# Binder edits against a fungal L-dopachrome isomerase

The target was an L-dopachrome isomerase from a fungus classified as Agaricomycetes incertae sedis. Its binding site combined exposed strands near the end of the chain with neighboring loops and one face of a helix.

Target sequence: MPSLELKTNVPLSDPKIFLLEFSTLAAKTLNRPEVYISVSYNYHENLTFNGSFDPAFLLTITILGDMKPELNEGYSKAFFSFFESKLGIPGDRGYMYVPCWNLYVHYADGTASHS

Starting design, a minibinder of 94 residues: VREVLGYIIKKTGDGLEEFALLRDEEDGRIEAITFSELAEQLNAGEVEISAEPVDDPAAKAANRFFLEALIAAAPGLSEEVRERLRAIIERLRQ

A model of the two together, with the target as the first chain:
């Protein structure tokens, strides 16, 4: 079940209306039944992006099944356009993050990585 | 050794750019490198990617996504590197 968490410095007077729309968009965009979609909105007044408090967002998507990475441009365009339309956040003032864990990058001969 | 924290895509100008977010396990420093730079390091044999064996379907799915995104976004990857990445992906399906 994909979990989509939006963090932003843009307040909403009625986040529930926004979230119902976001959930529908997420289901359509990810091509998944909406029953498998979870969305949330987290307001953080003290959020910067590129050194500025202007409107910004961070979208985190936690995967519990297959997403099609070759469609990532389409996913990001859909979500970024939605945030711009509904929240007034320019598309270049945020990013989409998909966390992973237990995956590592080593130097080929065991040399420690650069700092 | 650097841990892969995840995949990032962001708008840069009129396009999109994809990154690996990495944390150095020794000093905790975090950096984002483009998939193009990671691909160059892999092709040159300067780095290798490994997945720790875990019995966690969510970790497996997230790691498959990351590796598939890297293969899709970096068409300049050598066939040798592609084969190694696909072998990891296949093991993560089991």
């Amino acid at each position: 079940m994909p979990s989509l968490e939006l963090k932003t410095n843009v307040p909403l007077s009625d986040p529930k209306i926004f979230l119902l729309e976001f959930s529908t968009l997420a289901a359509k965009t990810l091509n998944r039944p909406e029953v498998y979609i979870s969305v949330s909105y987290n307001y953080h007044e003290n959020l910067t992006f590129n050194g500025s408090f202007d409107p910004a967002f961070l979208l985190t998507i936690t995967i519990l099944g297959d997403m099609k990475p070759e469609l990532n441009e389409g996913y990001s365009k859909a979500f970024f356009s939605f945030f711009e339309s509904k929240l007034g956040i320019p598309g270049d003032r945020g990013y989409m993050y998909v966390p992973c864990w237990n995956l590592y990058v080593h130097y080929a001969d065991g040399t420690a990585s650069h700092s | 050794v650097r841990e892969v924290l995840g995949y990032i895509i962001k708008k840069t100008g009129d396009g999109l750019e994809e990154f690996a977010l990495l944390r150095d396990e020794e000093d905790g420093r975090i950096e984002a490198i483009t998939f193009s730079e990671l691909a160059e390091q892999l092709n040159a044999g300067e780095v290798e990617i490994s997945a720790e064996p875990v019995d966690d379907p969510a970790a497996k799915a997230a790691n498959r996504f990351f590796l598939e995104a890297l293969i899709a976004a970096a068409p300049g990857l050598s066939e040798e590197v592609r084969e190694r990445l696909r072998a990891i992906i296949e093991r993560l399906r089991q």

In the starting complex, strand 1 of the binder made backbone hydrogen bonds along target residues M96 to V105, while strand 4 paired with the target's Y104 and H106. Helix 2 of the binder lay against the target loops around W101 and from I63 to P69.

All structures and outcomes here came from computational prediction, and none was measured. Each variant was built on the best design so far and compared with it.

## E3Q

The binder's E3, on strand 1, rested against the ring of target Y104. Glutamine kept its shape and removed its negative charge.

Our model estimated that E3Q diminished binding, and the edit was dropped. Q3 still lay against Y104. Elsewhere, helix 2 gained some packing, while binder D56 lost its hydrogen bond to target W101. The charge may have mattered, but the local contacts did not explain the result.

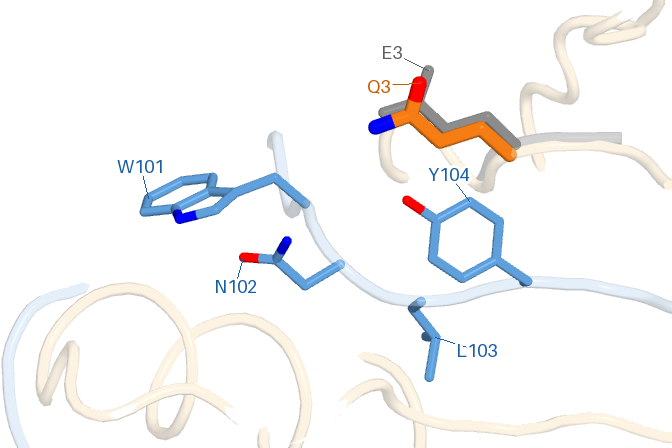
E3Q near target L103 and Y104, with the old side chain in gray, the new one in orange and target residues in blue. Only one of the repeated predictions is pictured each time, with dashes for its possible hydrogen bonds; the discussion ignores those that don't recur across predictions.

## V1T

V1, the binder's first residue, touched target Y104 and H106. Threonine replaced one of its methyl groups with a hydroxyl.

Under V1T, predicted affinity moved downward, so valine stayed. T1 kept both neighbors and added a hydrogen bond to H106, while binder I9 and K11 lost touch with target S76 and D92, respectively. The new bond may not have repaid the cost of drawing a hydroxyl out of water to sit beside aromatic rings.

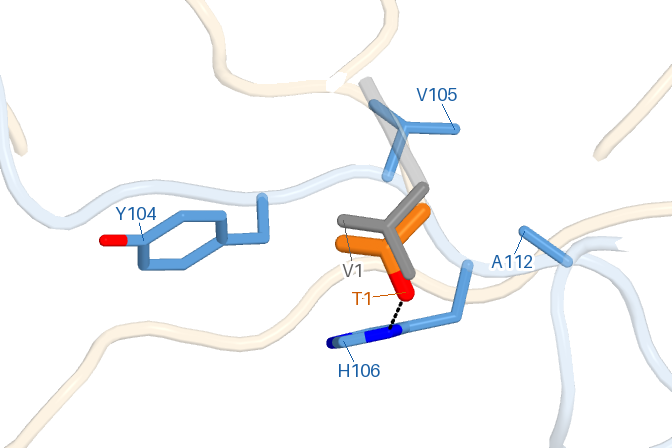
V1T beside target Y104, V105 and H106.

## L5Y

On strand 1, binder L5 used its backbone to hydrogen bond with target Y97 and C100. The edit introduced an aromatic ring with a polar tip.

In the prediction, L5Y seemed to hurt binding, and it was set aside. Both hydrogen bonds survived, and helix 2 adjusted its contacts, with binder F65 trading target N72 for Y75. Nothing at position 5 itself accounted for the decline.

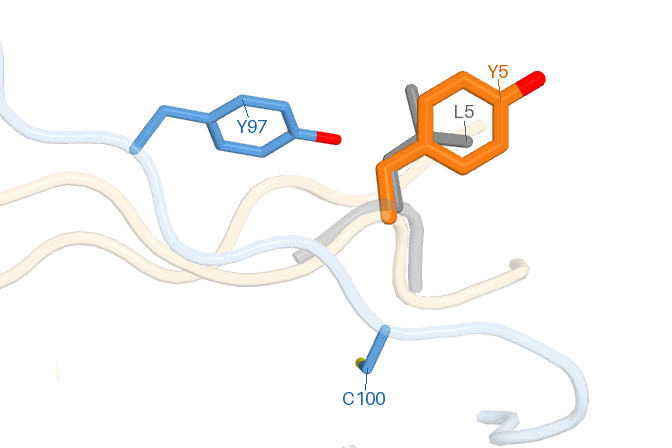
L5Y with target Y97 and C100.

## I49N

Binder I49, on strand 4, made hydrophobic contact with target L103. Asparagine put a polar amide in its place.

Predicted binding under I49N was severely impaired, and the starting design remained the best so far. N49 formed a hydrogen bond to the backbone of target Y104 but gave up L103, and strand 1 lost some packing too. Binder V4 and F66 also gathered around L103 in the starting design, so the amide probably disrupted a hydrophobic cluster worth more than the new bond.

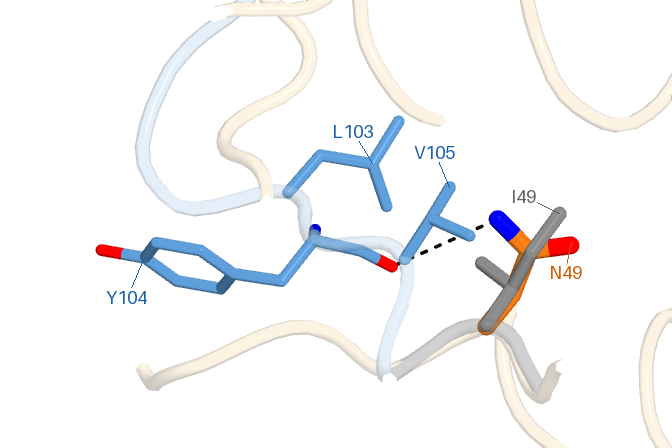
I49N next to target L103, Y104 and V105.

## E18K

E18, on the binder's strand 2, only grazed target N72. Lysine reversed its charge and lengthened its reach.

Carrying E18K, the binder was predicted to bind better than the starting design, and the edit was carried forward. K18 formed a salt bridge with target E70. Binder L16 also reached target F80, while binder Y7 and I9 let go of N72. The likely reason was electrostatic: an acidic stretch of the target, containing E70 and E73, now faced a positive charge where a negative one had been.

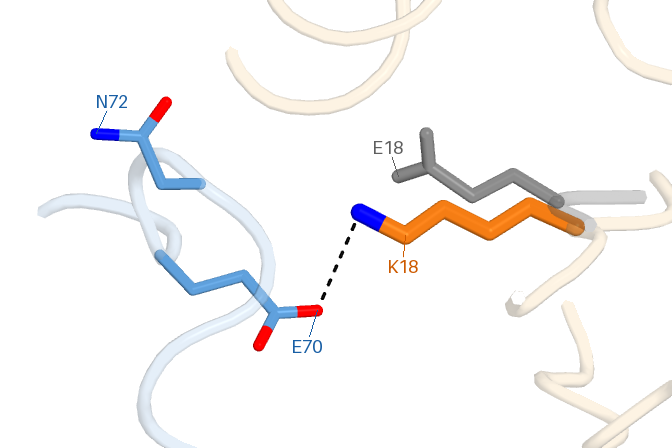
E18K with target E70 and N72.

## A69D

In the design containing E18K, binder A69 on helix 2 sat against target P69. Aspartate added a carboxylate to this small side chain.

With A69D, the modelled hold on the target was essentially unchanged, and alanine was retained. The aspartate still met the proline. Its charge could presumably stay in water, costing little and finding no partner.

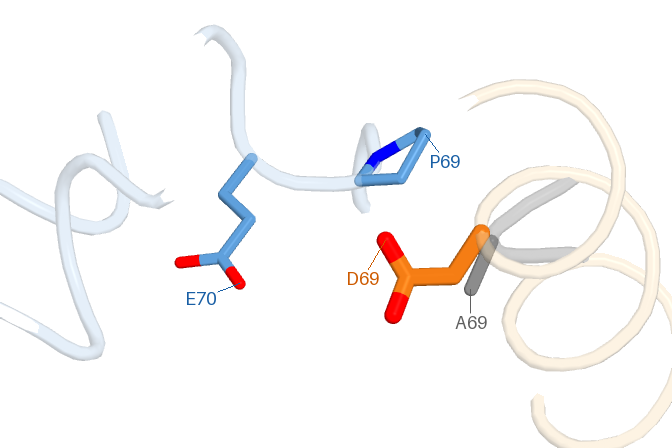
A69D near target P69 and E70.

## L5F

Binder L5, hydrogen bonded through its backbone to target Y97 and C100, was next replaced with phenylalanine, which has tyrosine's ring without the hydroxyl.

Our model estimated that L5F made no real difference to binding, so it was not adopted. The backbone bonds persisted, and the ring added no packing against the target. Set beside L5Y, this hinted that the hydroxyl had been the liability, although only L5F was tested with E18K present.

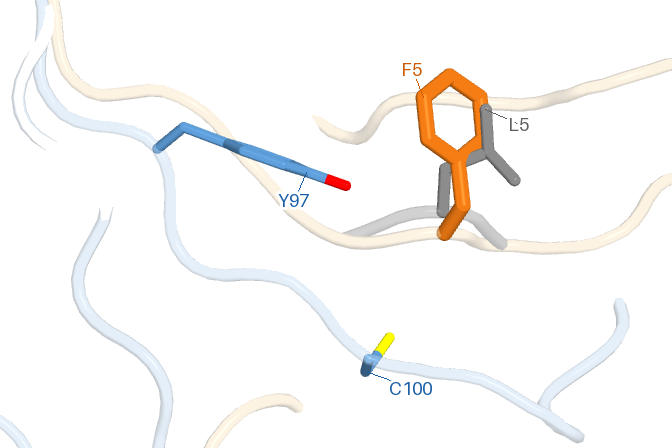
L5F with target Y97 and C100.

## F65Y

F65, on the binder's helix 2, nestled among target I63, M67, K68, P69, Y75 and V98. Tyrosine extended the ring by a hydroxyl.

Under F65Y, computed affinity hardly moved, and phenylalanine stayed. Y65 kept the same neighbors and hydrogen bonded to target Y75, while binder I9 touched target S76 again. The ring probably did the work in both versions, with the new bond merely replacing one to water.

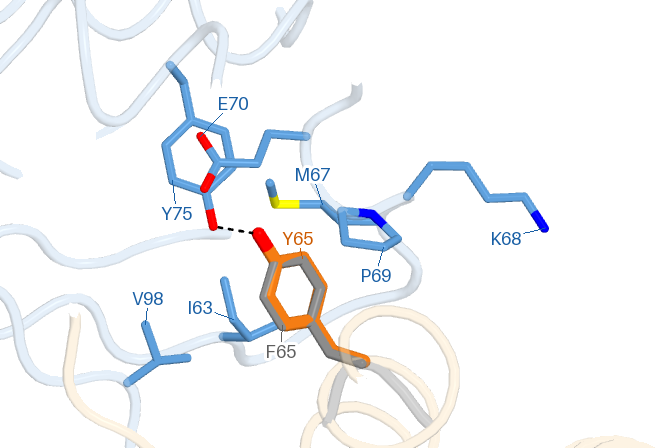
F65Y among target I63, M67, K68, P69, Y75 and V98.

## I9V

Binder I9, on strand 1, paired its backbone with target M96 and also leaned on that residue. Valine is one carbon smaller and likewise branches at the beta carbon.

I9V seemed to help predicted binding, and it joined E18K in the best design so far. V9 kept the M96 interactions and touched target S76. Nearby, binder K11, L16 and K18 gained packing with target D92, K77 and E70, respectively, though other contacts were lost, including a salt bridge from binder R93 to target D66. The smaller side chain may have let this part of the sheet settle against the target.

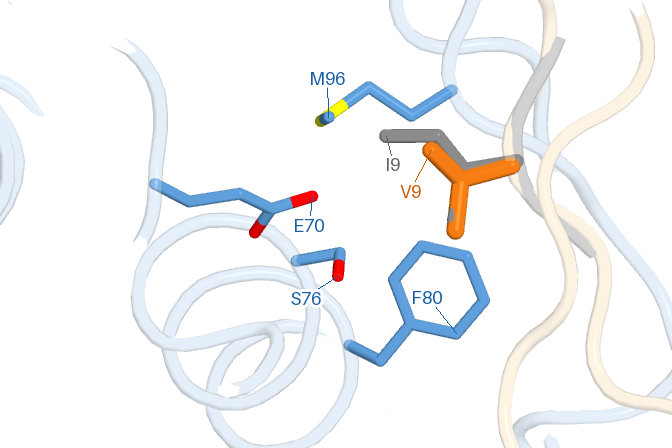
I9V with target S76, F80 and M96.

## E52V

In the design containing E18K/I9V, the binder's loop residue E52 shared a backbone hydrogen bond with target N102. It also lay against N102 and Y104 and hydrogen bonded to the latter. Valine made it short and nonpolar.

Predicted binding under E52V was preserved, and the edit was not taken up. V52 held the backbone bond and the packing with Y104 but lost the rest, which suggested that the carboxylate contributed little overall.

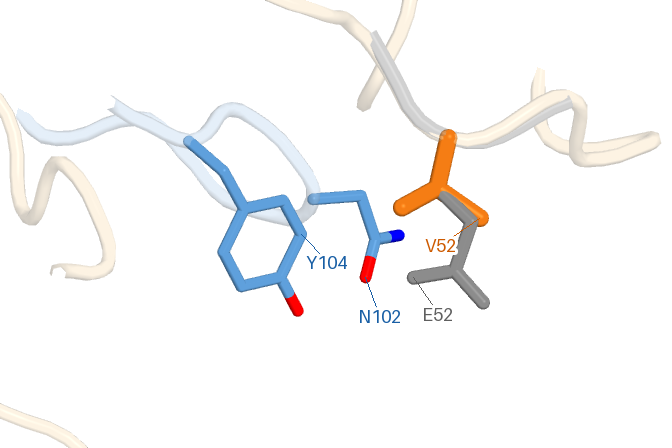
E52V beside target N102 and Y104.

## E48Y

E48, on the binder's strand 4, was paired backbone to backbone with target H106. Tyrosine exchanged its charge for a broad ring.

Carrying E48Y, the binder was expected to bind much like the best design so far, which stayed as it was. Y48 kept the pairing and spread over target H106 and A108. That extra contact may have been too exposed to matter.

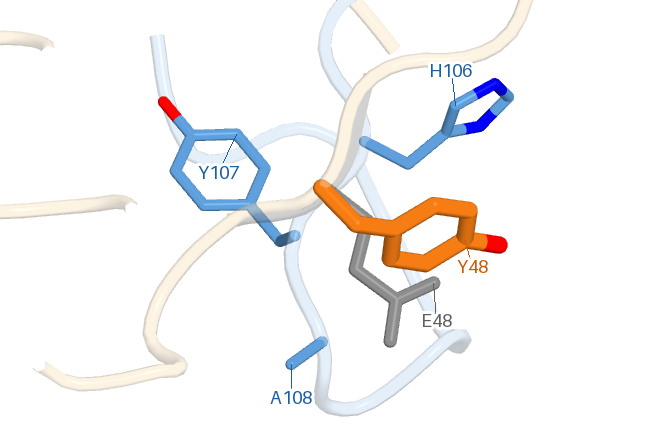
E48Y alongside target H106, Y107 and A108.

## S50T

Farther along strand 4, binder S50 paired with the backbone of target Y104 and hydrogen bonded to H106. Threonine added a methyl group while keeping the hydroxyl.

With S50T, the predicted hold on the target stayed about the same, and serine was retained. T50 preserved both bonds and added packing against H106. Either small alcohol apparently supplied what this position needed.

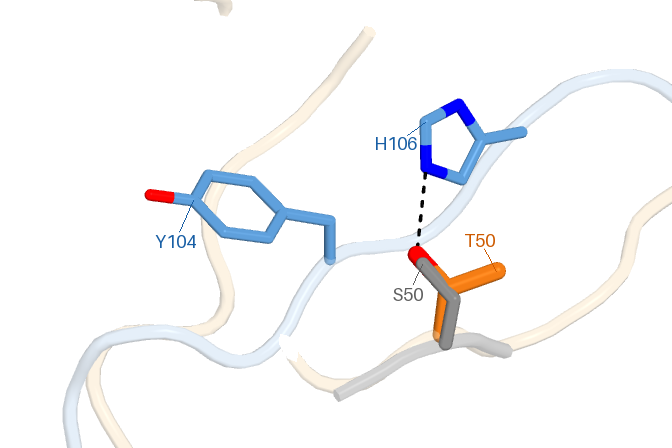
S50T with target Y104 and H106.

## R64L

Binder R64, on helix 2, formed a salt bridge with target D66. Leucine suits a helix but is shorter and uncharged.

Our model estimated that R64L weakened binding, so arginine stayed. The leucine only brushed target M67, and the salt bridge was gone. Among other shifts, binder K18 lost its packing with target E70 and gained some with Y75. Leaving the acidic D66 without its partner was the simplest explanation.

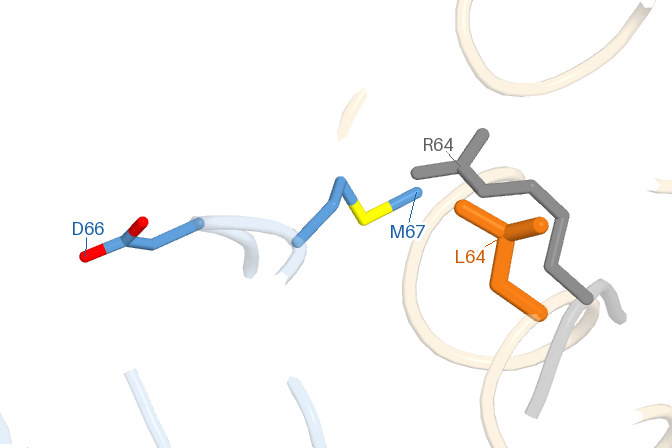
R64L near target D66 and M67.

## V9L

The binder's V9 touched target S76 and M96 and paired with the M96 backbone. Leucine restored the bulk of isoleucine, with its branch one carbon farther out.

Under V9L, modelled affinity fell, and valine was kept. L9 held on to M96 but lost S76, and binder K18 no longer packed against target E70. With valine ahead of both larger residues, space at this position was probably limited. The S76 contact alone seemed insufficient as an explanation, since I9 had regained it in the F65Y variant without benefit.

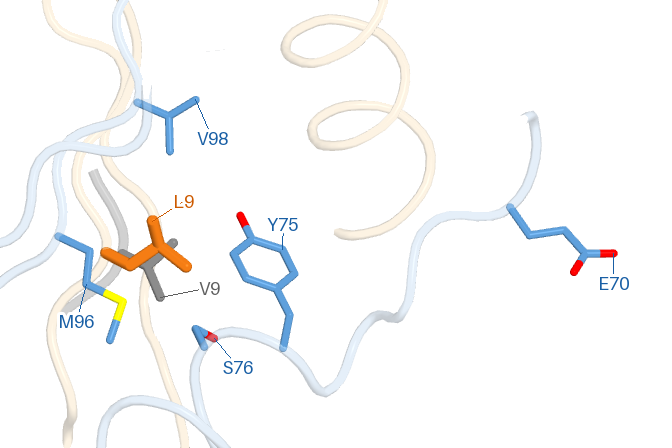
V9L among target Y75, S76, M96 and V98.

## V47F

V47, on the binder's strand 4, lay across target V105, H106 and Y107. Phenylalanine offered a much larger hydrophobic surface.

V47F seemed neutral for predicted binding and was not carried forward. F47 met the same target residues, and binder E46 gained contact with Y107. There appeared to be room for a ring, but valine may already have covered the useful surface.

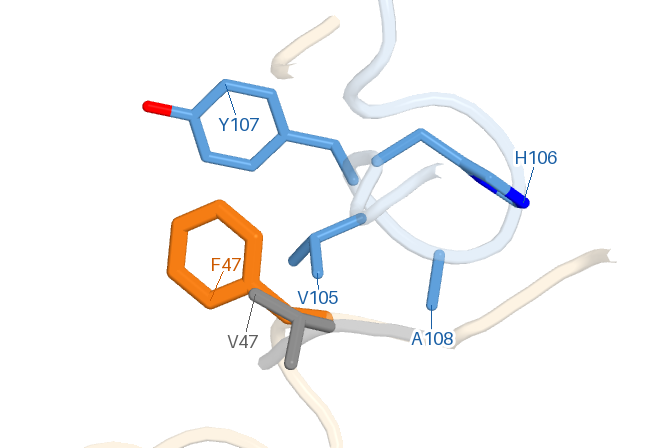
V47F against target V105, H106 and Y107.

## E48V

Binder E48, with its backbone bond to target H106, was this time changed to valine, a residue common in strands.

Computed binding under E48V was maintained, and glutamate remained. V48 kept the bond and rested against H106. Since acidic, aromatic and aliphatic residues fared alike, position 48 probably contributed mainly through its backbone.

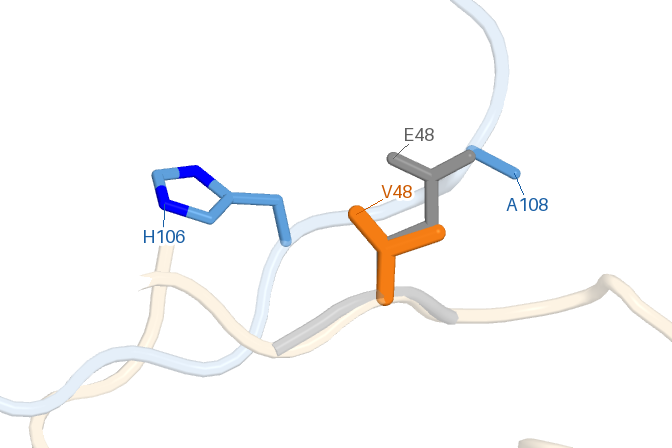
E48V with target H106 and A108.

## I8F

On strand 1, binder I8 lay against the rings of target Y95 and Y97. The edit placed another aromatic ring beside them.

Carrying I8F, the binder was predicted to bind like the best design so far, and isoleucine stayed. F8 touched both tyrosines, while binder L21 lost contact with Y97. The larger side chain may simply have taken over surface that its neighbor had covered.

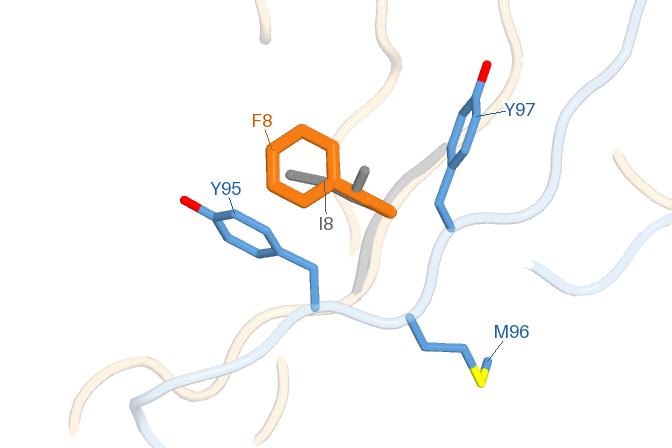
I8F beside target Y95, M96 and Y97.

## G6K

G6, in the middle of the binder's strand 1, made only faint contact with target Y97, V98, P99 and C100. Lysine introduced a long, charged side chain where there had been none.

With G6K, the predicted hold on the target loosened sharply, and glycine was kept. K6 lay against target Y97, but binder L5 lost its backbone hydrogen bond to that residue, and binder V4 came away from target Y104. New contacts from binder Y7 and K10 did not compensate. Glycine probably allowed a close approach of the strands that lysine obstructed.

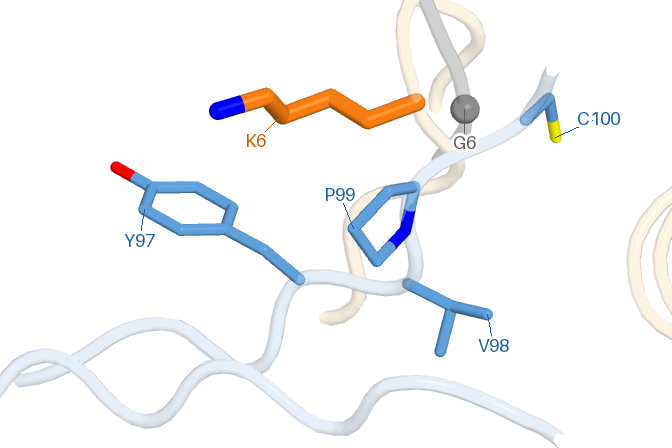
G6K with target Y97, V98, P99 and C100.

## L67M

Binder L67, on helix 2, sat just within reach of target L103. Methionine offered a longer, more flexible hydrophobic chain.

Our model estimated that L67M left binding about the same, and the edit was not adopted. The methionine made fuller contact with L103. That leucine already had several binder side chains around it, so further cover may have added little.

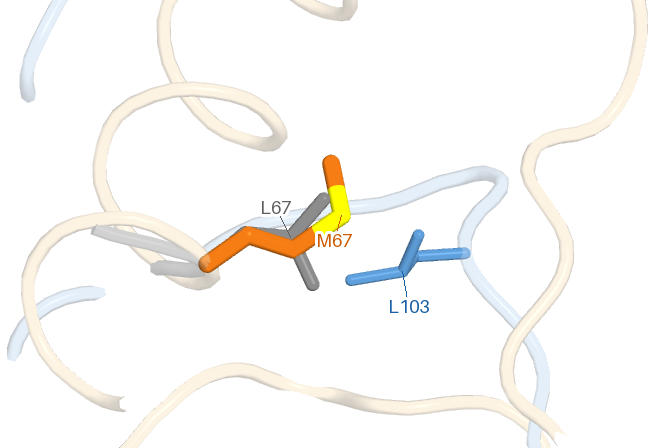
L67M near target L103.

## The final design

The best design overall carried E18K/I9V. It was predicted to bind far better than the starting design, and its interface was modelled with confidence.

Final sequence: VREVLGYIVKKTGDGLEKFALLRDEEDGRIEAITFSELAEQLNAGEVEISAEPVDDPAAKAANRFFLEALIAAAPGLSEEVRERLRAIIERLRQ

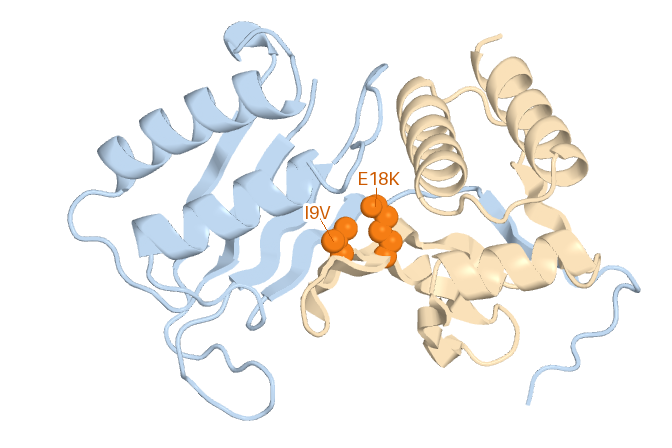
The whole final complex, with the target in pale blue, the binder in pale orange and the binder's changed side chains, V9 and K18, as orange spheres.

## What this target wants from a binder

The predictions favored a binder that paired strands 1 and 4 with the target's backbone and fitted its side chains closely around that pairing. On strand 1, this meant glycine over lysine at position 6, and valine over isoleucine or leucine at position 9. On strand 4, it meant a hydrophobic residue at position 49 against target L103. An aromatic ring at binder position 65, either phenylalanine or tyrosine, covered the patch around target M67 and V98.

The predictions also favored positive charges opposite the target's acidic loop, with binder K18 facing E70 and binder R64 facing D66. Binder positions 8, 47, 48, 50, 52, 67 and 69 accepted the replacements tried, but extra contact there brought no clear predicted gain.

The changes most strongly disfavored were a long side chain at binder position 6 and a polar amide at position 49. Threonine at position 1, glutamine at 3, tyrosine at 5 and leucine at 9 or 64 also lowered predicted binding. At both positions 1 and 49, the predictions preferred the original nonpolar side chain to a polar one that added a hydrogen bond.